This site asks a binder to satisfy several kinds of chemistry at once. The target, a nuclear transport factor 2 family protein from Actinomycetes, presents a polar strand with exposed backbone groups, an acidic loop, a helical stretch bearing small hydrophobic side chains, and a recess rich in aromatics. Covering such a surface means burying its nonpolar parts without stranding the polar groups beside them. Every structure and effect described here comes from computational prediction, assessed at the interface, and none is measured.

Target sequence: MAFTLERLHDEDAITRLIFAYCTGIDSGNFDDTARLFTQGTWFLNPETPCSGFEAVSTFLHENVILYGDVPATRHTVSNIRIDISDDRSRAQVRSYVIVFQSVPGAAPHIMFQGAYDDTFARTNGQWHFHERRIETDGTADMSLHLKSVQAVGS

The starting design, a 63-residue minibinder with three helices: SEQKRLNRALVKELREIARDALYHGKRVKEAQRRLREGYRAVKAGGDKEAAKKILKLLNAFTT

The predicted pose of the binder on its target:
């Protein structure tokens, strides 16, 4: 695909959506992250879709542990590869994700290592999430982050 | 039933595997594979309660 100003604008818009997911969760503004999926689906695993704002908002509010008003996490995304369709209607994106957590009084640790496999769609000139799938490669004590993990341990 | 007893034993085993992965990082990919396989087998056998328990374990592997 030839390098163009349109390509730059598309990649920038998609990248900002990827970062908005991270900043929404890490700032405790879960509805900001959930709004990204108004026209999309966040798959918790291949068998469990969270489609639309309400499903994503409900999952985040019910399961993410807060320390004060924040989860004490930093979702960091890197190695972003973006493949945009010839007609600019769809994009496929793969990225690495490493999530650090530093709960009050503790040093930061790597809680999660994996990848995002995302698809995006462009509707009325605006990019948005279509699907987010998560590849979980490594974990370290996720019980400080999700209430669902604490339930596994009890 | 005997099948429900076997399914409860499977759920107990999968819970231990999930705990090791989520708390200690042990065999994370294997744990997910075992959970997916167990979910599909139990669901296909019609045991909704066991399938739901396994799916909740799988849901914990996300961020």
């Amino acid at each position: 695909m030839a390098f163009t100003l349109e390509r730059l604008h598309d990649e920038d818009a998609i990248t900002r959506l990827i970062f908005a997911y991270c900043t929404g969760i890490d700032s405790g503004n879960f509805d900001d992250t959930a709004r990204l999926f108004t026209q999309g689906t966040w798959f918790l695993n291949p068998e469990t879709p969270c489609s639309g704002f309400e499903a994503v908002s409900t999952f985040l509010h019910e399961n993410v542990i807060l320390y004060g008003d924040v989860p004490a996490t930093r979702h960091t995304v890197s190695n972003i590869r973006i493949d945009i369709s010839d007609d600019r209607s769809r994009a496929q994106v793969r990225s690495y994700v490493i999530v650090f957590q530093s709960v009050p009084g503790a040093a930061p640790h790597i809680m999660f290592q994996g990848a995002y496999d995302d698809t995006f769609a462009r509707t009325n000139g605006q990019w948005h999430f279509h699907e987010r799938r998560i590849e979980t490669d490594g974990t370290a004590d996720m019980s400080l982050h999700l209430k669902s993990v604490q339930a596994v341990g009890s | 039933s005997e099948q429900k007893r076997l399914n409860r034993a499977l759920v107990k085993e999968l819970r231990e595997i999930a705990r090791d992965a989520l708390y200690h990082g042990k065999r994370v990919k294997e744990a997910q594979r075992r959970l997916r396989e167990g979910y599909r087998a139990v669901k296909a056998g019609g045991d909704k309660e066991a399938a739901k328990k396994i799916l909740k374990l799988l849901n914990a592997f996300t961020t």

Each mutant is compared with the incumbent, the best design up to that point.

A18M lengthens a helix 1 alanine that only grazes target V152. The predicted result is a loss in affinity. Methionine does rest against V152, and binder T62 gains a hydrogen bond to target W42, but binder R19 leaves target G153, while binder A21 and L22 lose backbone hydrogen bonds to target T139 and M142. The added bulk probably nudges helix 1 out of position.

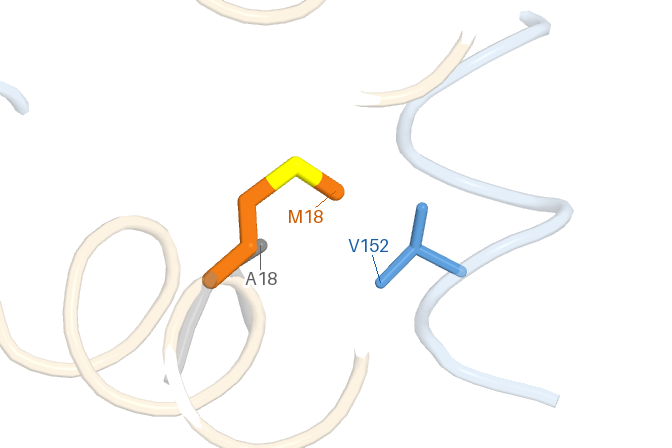
A18M beside target V152, with the old side chain in gray, the new one in orange and target residues in blue. Throughout, dashed lines are the polar contacts of just the one model drawn; only those that persist from model to model count as bonds in the text.

L22M replaces a helix 1 leucine that lies against target V149 and V152 and pairs its backbone with target D141 and M142. For this variant, the computed strength of binding shrinks. Methionine keeps the backbone bonds and exchanges V152 for side-chain contact with M142, while binder V28 and A60 slip from target T139 and S148. Branched leucine may fit this space better than a longer, more flexible chain.

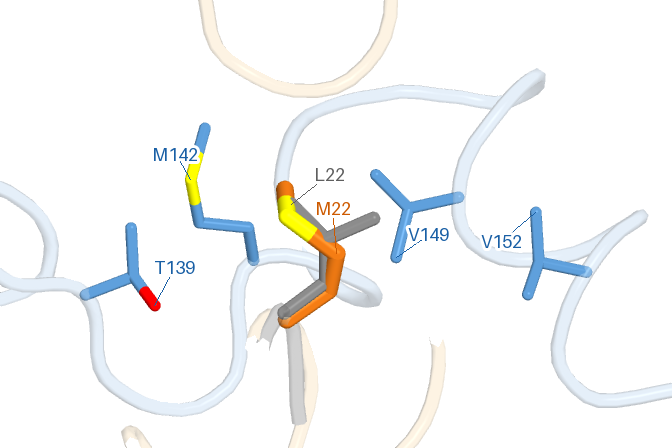
L22M with target T139, M142, V149 and V152.

L55F puts an aromatic ring on helix 3, where leucine leans on target E47. Engineered into the incumbent, it is predicted to loosen binding. The ring settles on target T48 instead, and binder L22 loses touch with target V152, which suggests that accommodating it shifts the binder slightly.

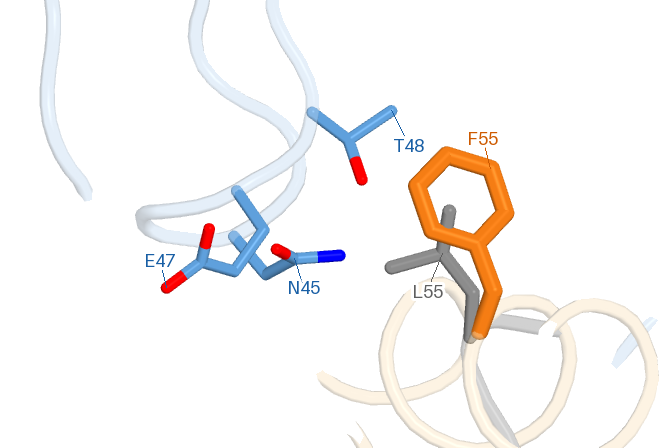
L55F with target N45, E47 and T48.

R40K alters a helix 2 arginine that forms a salt bridge with target E47. Scored against the target, the mutant shows no real change in predicted affinity. Lysine finds no lasting partner, and binder T62 leaves target L44. The salt bridge apparently adds little, as is common where water competes for the charges. The incumbent keeps arginine.

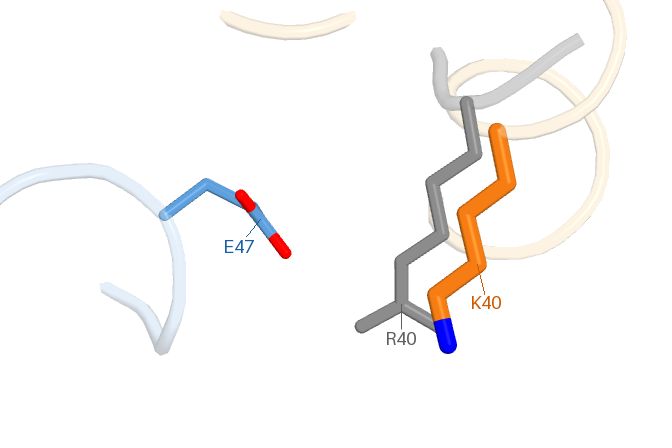
R40K near target E47.

T63V changes the binder's C-terminal residue, which touches target F112, hydrogen-bonds to target H75 and H145, and bonds through its backbone to target Y21 and Y116. The modelled strength of binding persists, and the incumbent stands. Valine holds Y21, H75 and Y116 through its backbone, gives up H145, and touches target V99 as well as F112. Added nonpolar contact seems roughly to offset the missing hydroxyl.

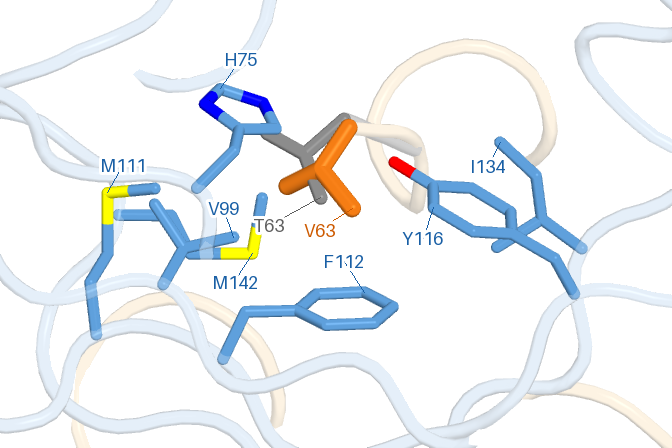
T63V among target H75, V99, M111, F112, Y116, I134 and M142.

R36L replaces a helix 2 arginine that just brushes target P46. The substitution is predicted to tighten binding, and this mutant becomes the incumbent. Leucine lies against target E47, with no other contacts changing. Although glutamate ends in a charge, its stem is hydrocarbon, and a compact nonpolar residue plausibly covers that stem better than a mobile arginine does.

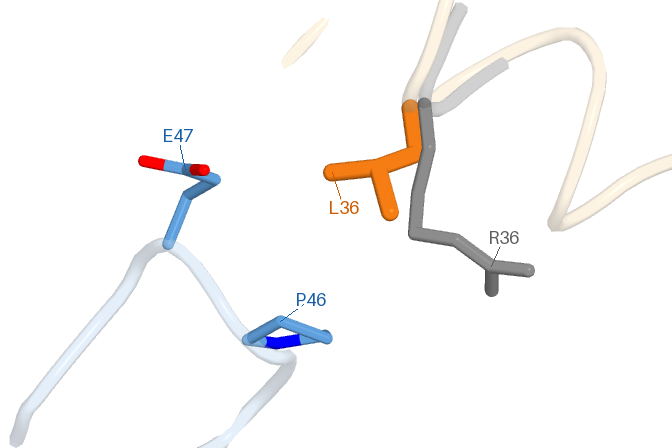
R36L with target P46 and E47.

Y39D exchanges a helix 2 tyrosine, also resting on target E47, for a short acid. The model returns a large loss in affinity. Aspartate makes no stable contact, binder L36 and R40 both lose E47, and binder Q32 no longer rests on target T136. Removing the ring and placing a negative charge near a glutamate probably combine to undo this patch.

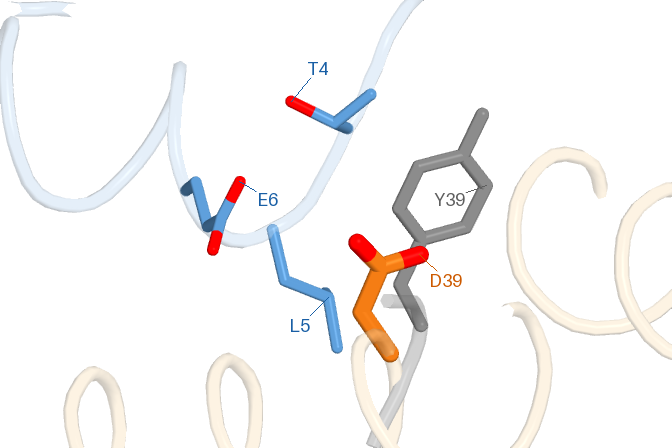
Y39D, with the old binder laid onto the new pose and target T4, L5 and E6 drawn.

V28H enlarges a helix 2 valine that sits along the target strand from T136 to T139. Predicted binding strength shrinks sharply. Histidine hydrogen-bonds to T139 but loses target D137, binder L22 and Y23 give up their backbone bonds to target D141, and binder Q32 loses its close fit with T136. The ring likely props the binder away from the strand, at a cost its new bond cannot repay.

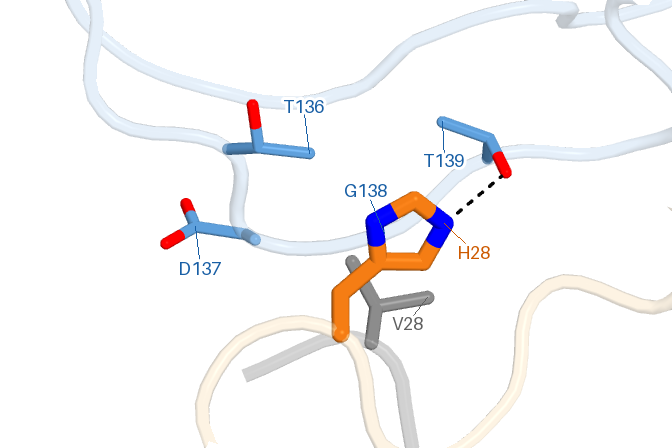
V28H against target T136, D137, G138 and T139.

L58E introduces a charge on helix 3, where leucine contacts target N45. In the prediction, it loosens binding severely. Glutamate still reaches N45, and the only bond lost runs from binder Q32 to the backbone of target T136, so the contacts do not explain the size of the drop. Partial burial of a charge near target E47 is one possible cause.

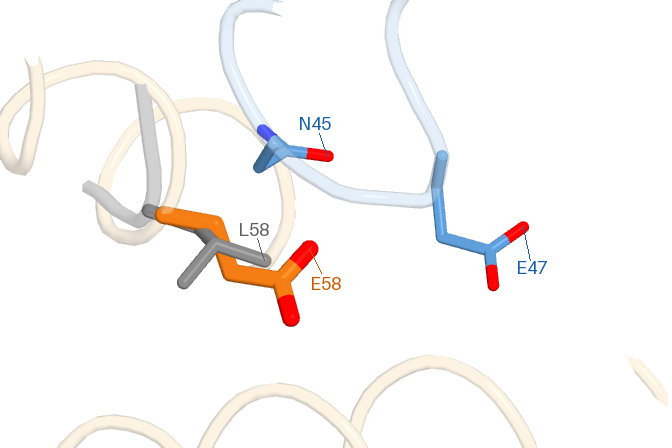
L58E with target N45 and E47.

A21V adds two methyl groups to a helix 1 alanine whose backbone hydrogen-bonds to target T139. This variant shows a large predicted loss in affinity. Its placement on the target is too uncertain for new contacts to be read. There may be no room for a branched side chain, or valine's weaker preference for helices may matter, but neither idea can be confirmed.

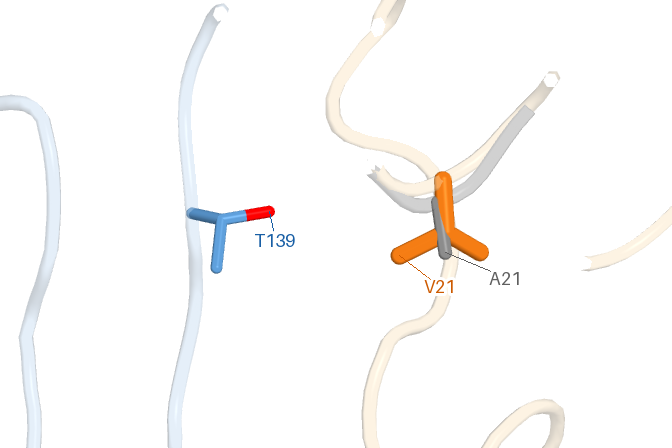
A21V and target T139.

F61N swaps out a helix 3 phenylalanine that covers target T136 and hydrogen-bonds to it through the backbone. The computed strength of binding falls steeply. Asparagine abandons T136 and makes only glancing contact with target L44. Binder Q32 and T63 lose bonds to target T136 and H75, while binder R40, L58 and T62 pick up contacts around target L44 and E47. The ring probably holds the binder's tail in place against the strand.

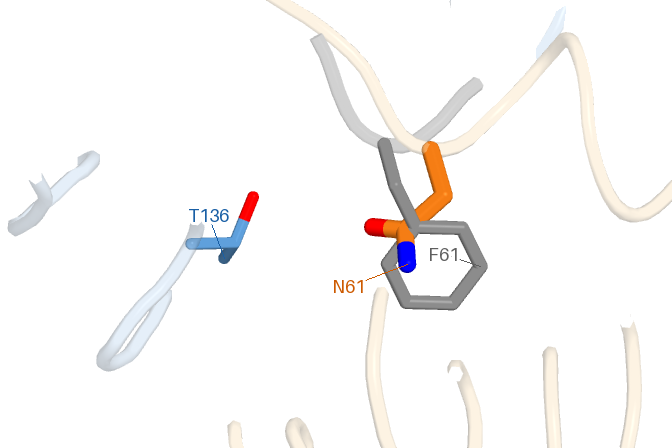
F61N beside target T136.

A60G removes a helix 3 methyl group that touches target S148 and V149. Built into the incumbent, it tightens predicted binding and is carried forward with R36L. Glycine itself merely skims target M142, L146 and V149, and binder N59 lets go of target T48. Helix 1 gains, however: binder R19 reaches target V152, L22 meets target M142, and Y23 bonds to the backbone of target Q150. Losing the methyl may let the target's helical stretch settle closer to helix 1.

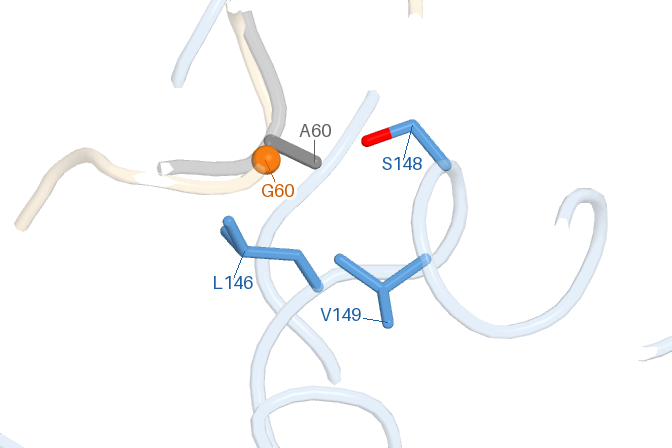
A60G with target L146, S148 and V149.

Y23K replaces a helix 1 tyrosine that lies across target S143, V149 and G153, bonds to the target backbone at V149, Q150 and G153, and pairs its own backbone with target D141. Predicted affinity is essentially unchanged, so tyrosine stays. Lysine loses those hydrogen bonds but lies along D141, S143 and G153, and binder G25 gains a backbone bond with target T139. That bond, and perhaps a positive charge near D141, may compensate.

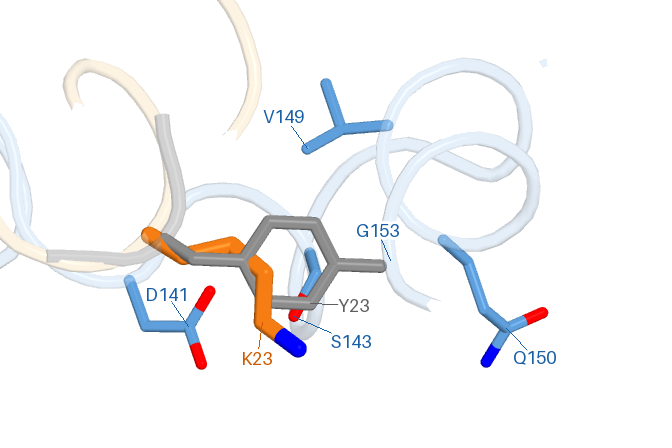
Y23K with target D141, S143, V149, Q150 and G153.

K48E reverses the charge of a helix 3 lysine that has no regular partner on the target. Modelled binding strength holds steady, and the substitution is not adopted. Glutamate is equally unengaged, so the position is probably too remote for its charge to matter.

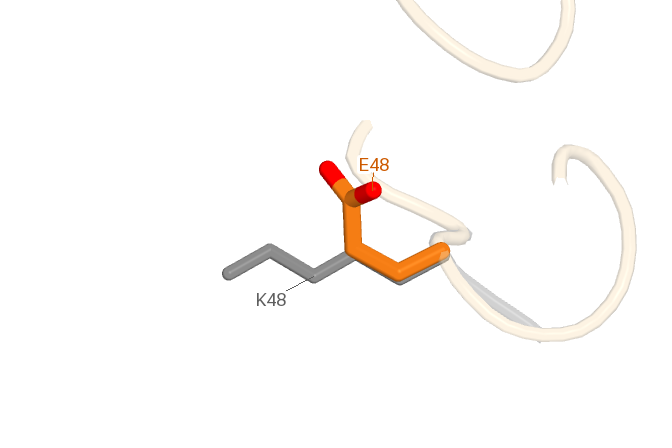
K48E, with no target residue close enough to be drawn.

T63I returns to the terminal threonine, with its hydrogen bonds to target Y21, H75, Y116 and H145 and its contact with target F112. The substitution is predicted to tighten binding, and joins R36L+A60G in the incumbent. Like valine, isoleucine bonds through its backbone to Y21, H75 and Y116 and touches target V99 and F112, but its side chain also meets H75, Y116 and target I134. One extra carbon appears to fill the recess enough to turn an even trade into a gain.

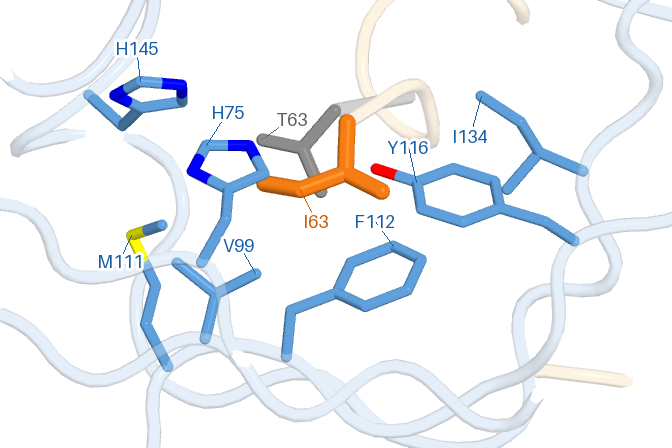
T63I among target H75, V99, M111, F112, Y116, I134 and H145.

R15E reverses the charge of a helix 1 arginine that rests on target V152 and hydrogen-bonds to the target backbone at A151 and V152. Predicted affinity stays about level, and the incumbent is retained. Glutamate hardly reaches V152, and binder Y23 and L36 lose contacts with target Q150 and E47. Binder R19 takes over the bond to V152 and binder K56 meets target S148, so other residues seem able to make up the difference.

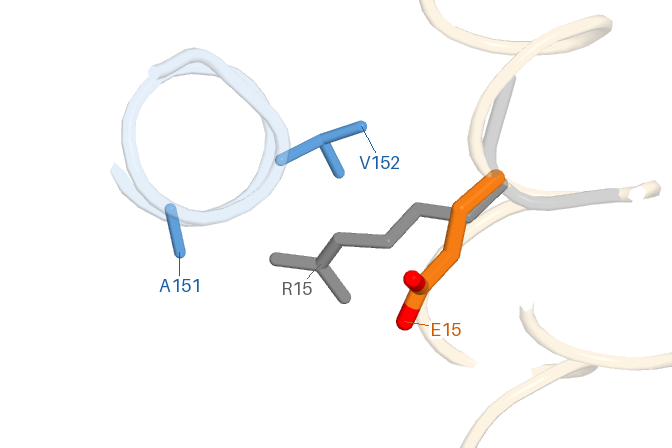
R15E near target A151 and V152.

L22R places a charge where leucine now lies against target M142 and V149, its backbone paired with target D141 and M142. The computed strength of binding shrinks drastically. Arginine keeps both side-chain contacts, but its backbone bonds to target T139 instead, and binder R15 and R19 lose their holds around target A151 and V152. As with methionine, a longer chain seems to fit poorly, and a charge among hydrophobic residues likely adds to the cost.

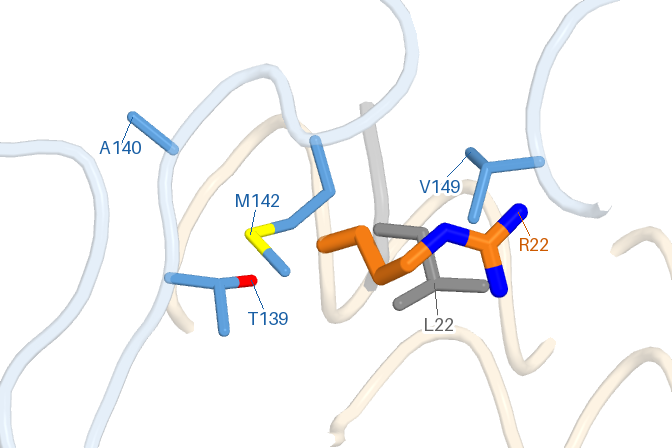
L22R with target T139, A140, M142 and V149.

The best design overall is R36L+A60G+T63I, which is predicted to bind far better than the start and has a confidently modelled interface.

Its sequence: SEQKRLNRALVKELREIARDALYHGKRVKEAQRRLLEGYRAVKAGGDKEAAKKILKLLNGFTI

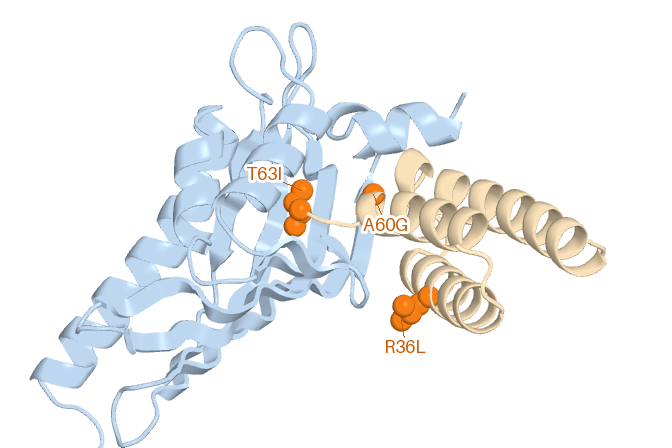
The final complex, with the target in pale blue, the binder in pale orange and side chains that differ from the start as orange spheres.

The predictions favor a binder that sits close to the target from T136 to M142 and meets its backbone with hydrogen bonds. That calls for alanine at binder positions 18 and 21, leucine at 22 against target M142 and V149, compact valine at 28, and the phenylalanine ring at 61 over target T136. Glycine is favored over alanine at 60, facing the target's helical stretch. At the binder's terminus, isoleucine 63 suits the recess around target V99, F112 and I134 while its backbone satisfies the polar groups there.

Around target N45 to E47, the predictions favor nonpolar cover from binder L36, Y39, L55 and L58, whereas the salt bridge from binder R40 appears dispensable. Binder positions 15, 23 and 48 each tolerate the charged replacement tried. The changes to avoid are extra bulk at binder 18, 21, 22, 28 or 55, a positive charge at 22, an acid at 39 or 58, and a small polar residue at 61.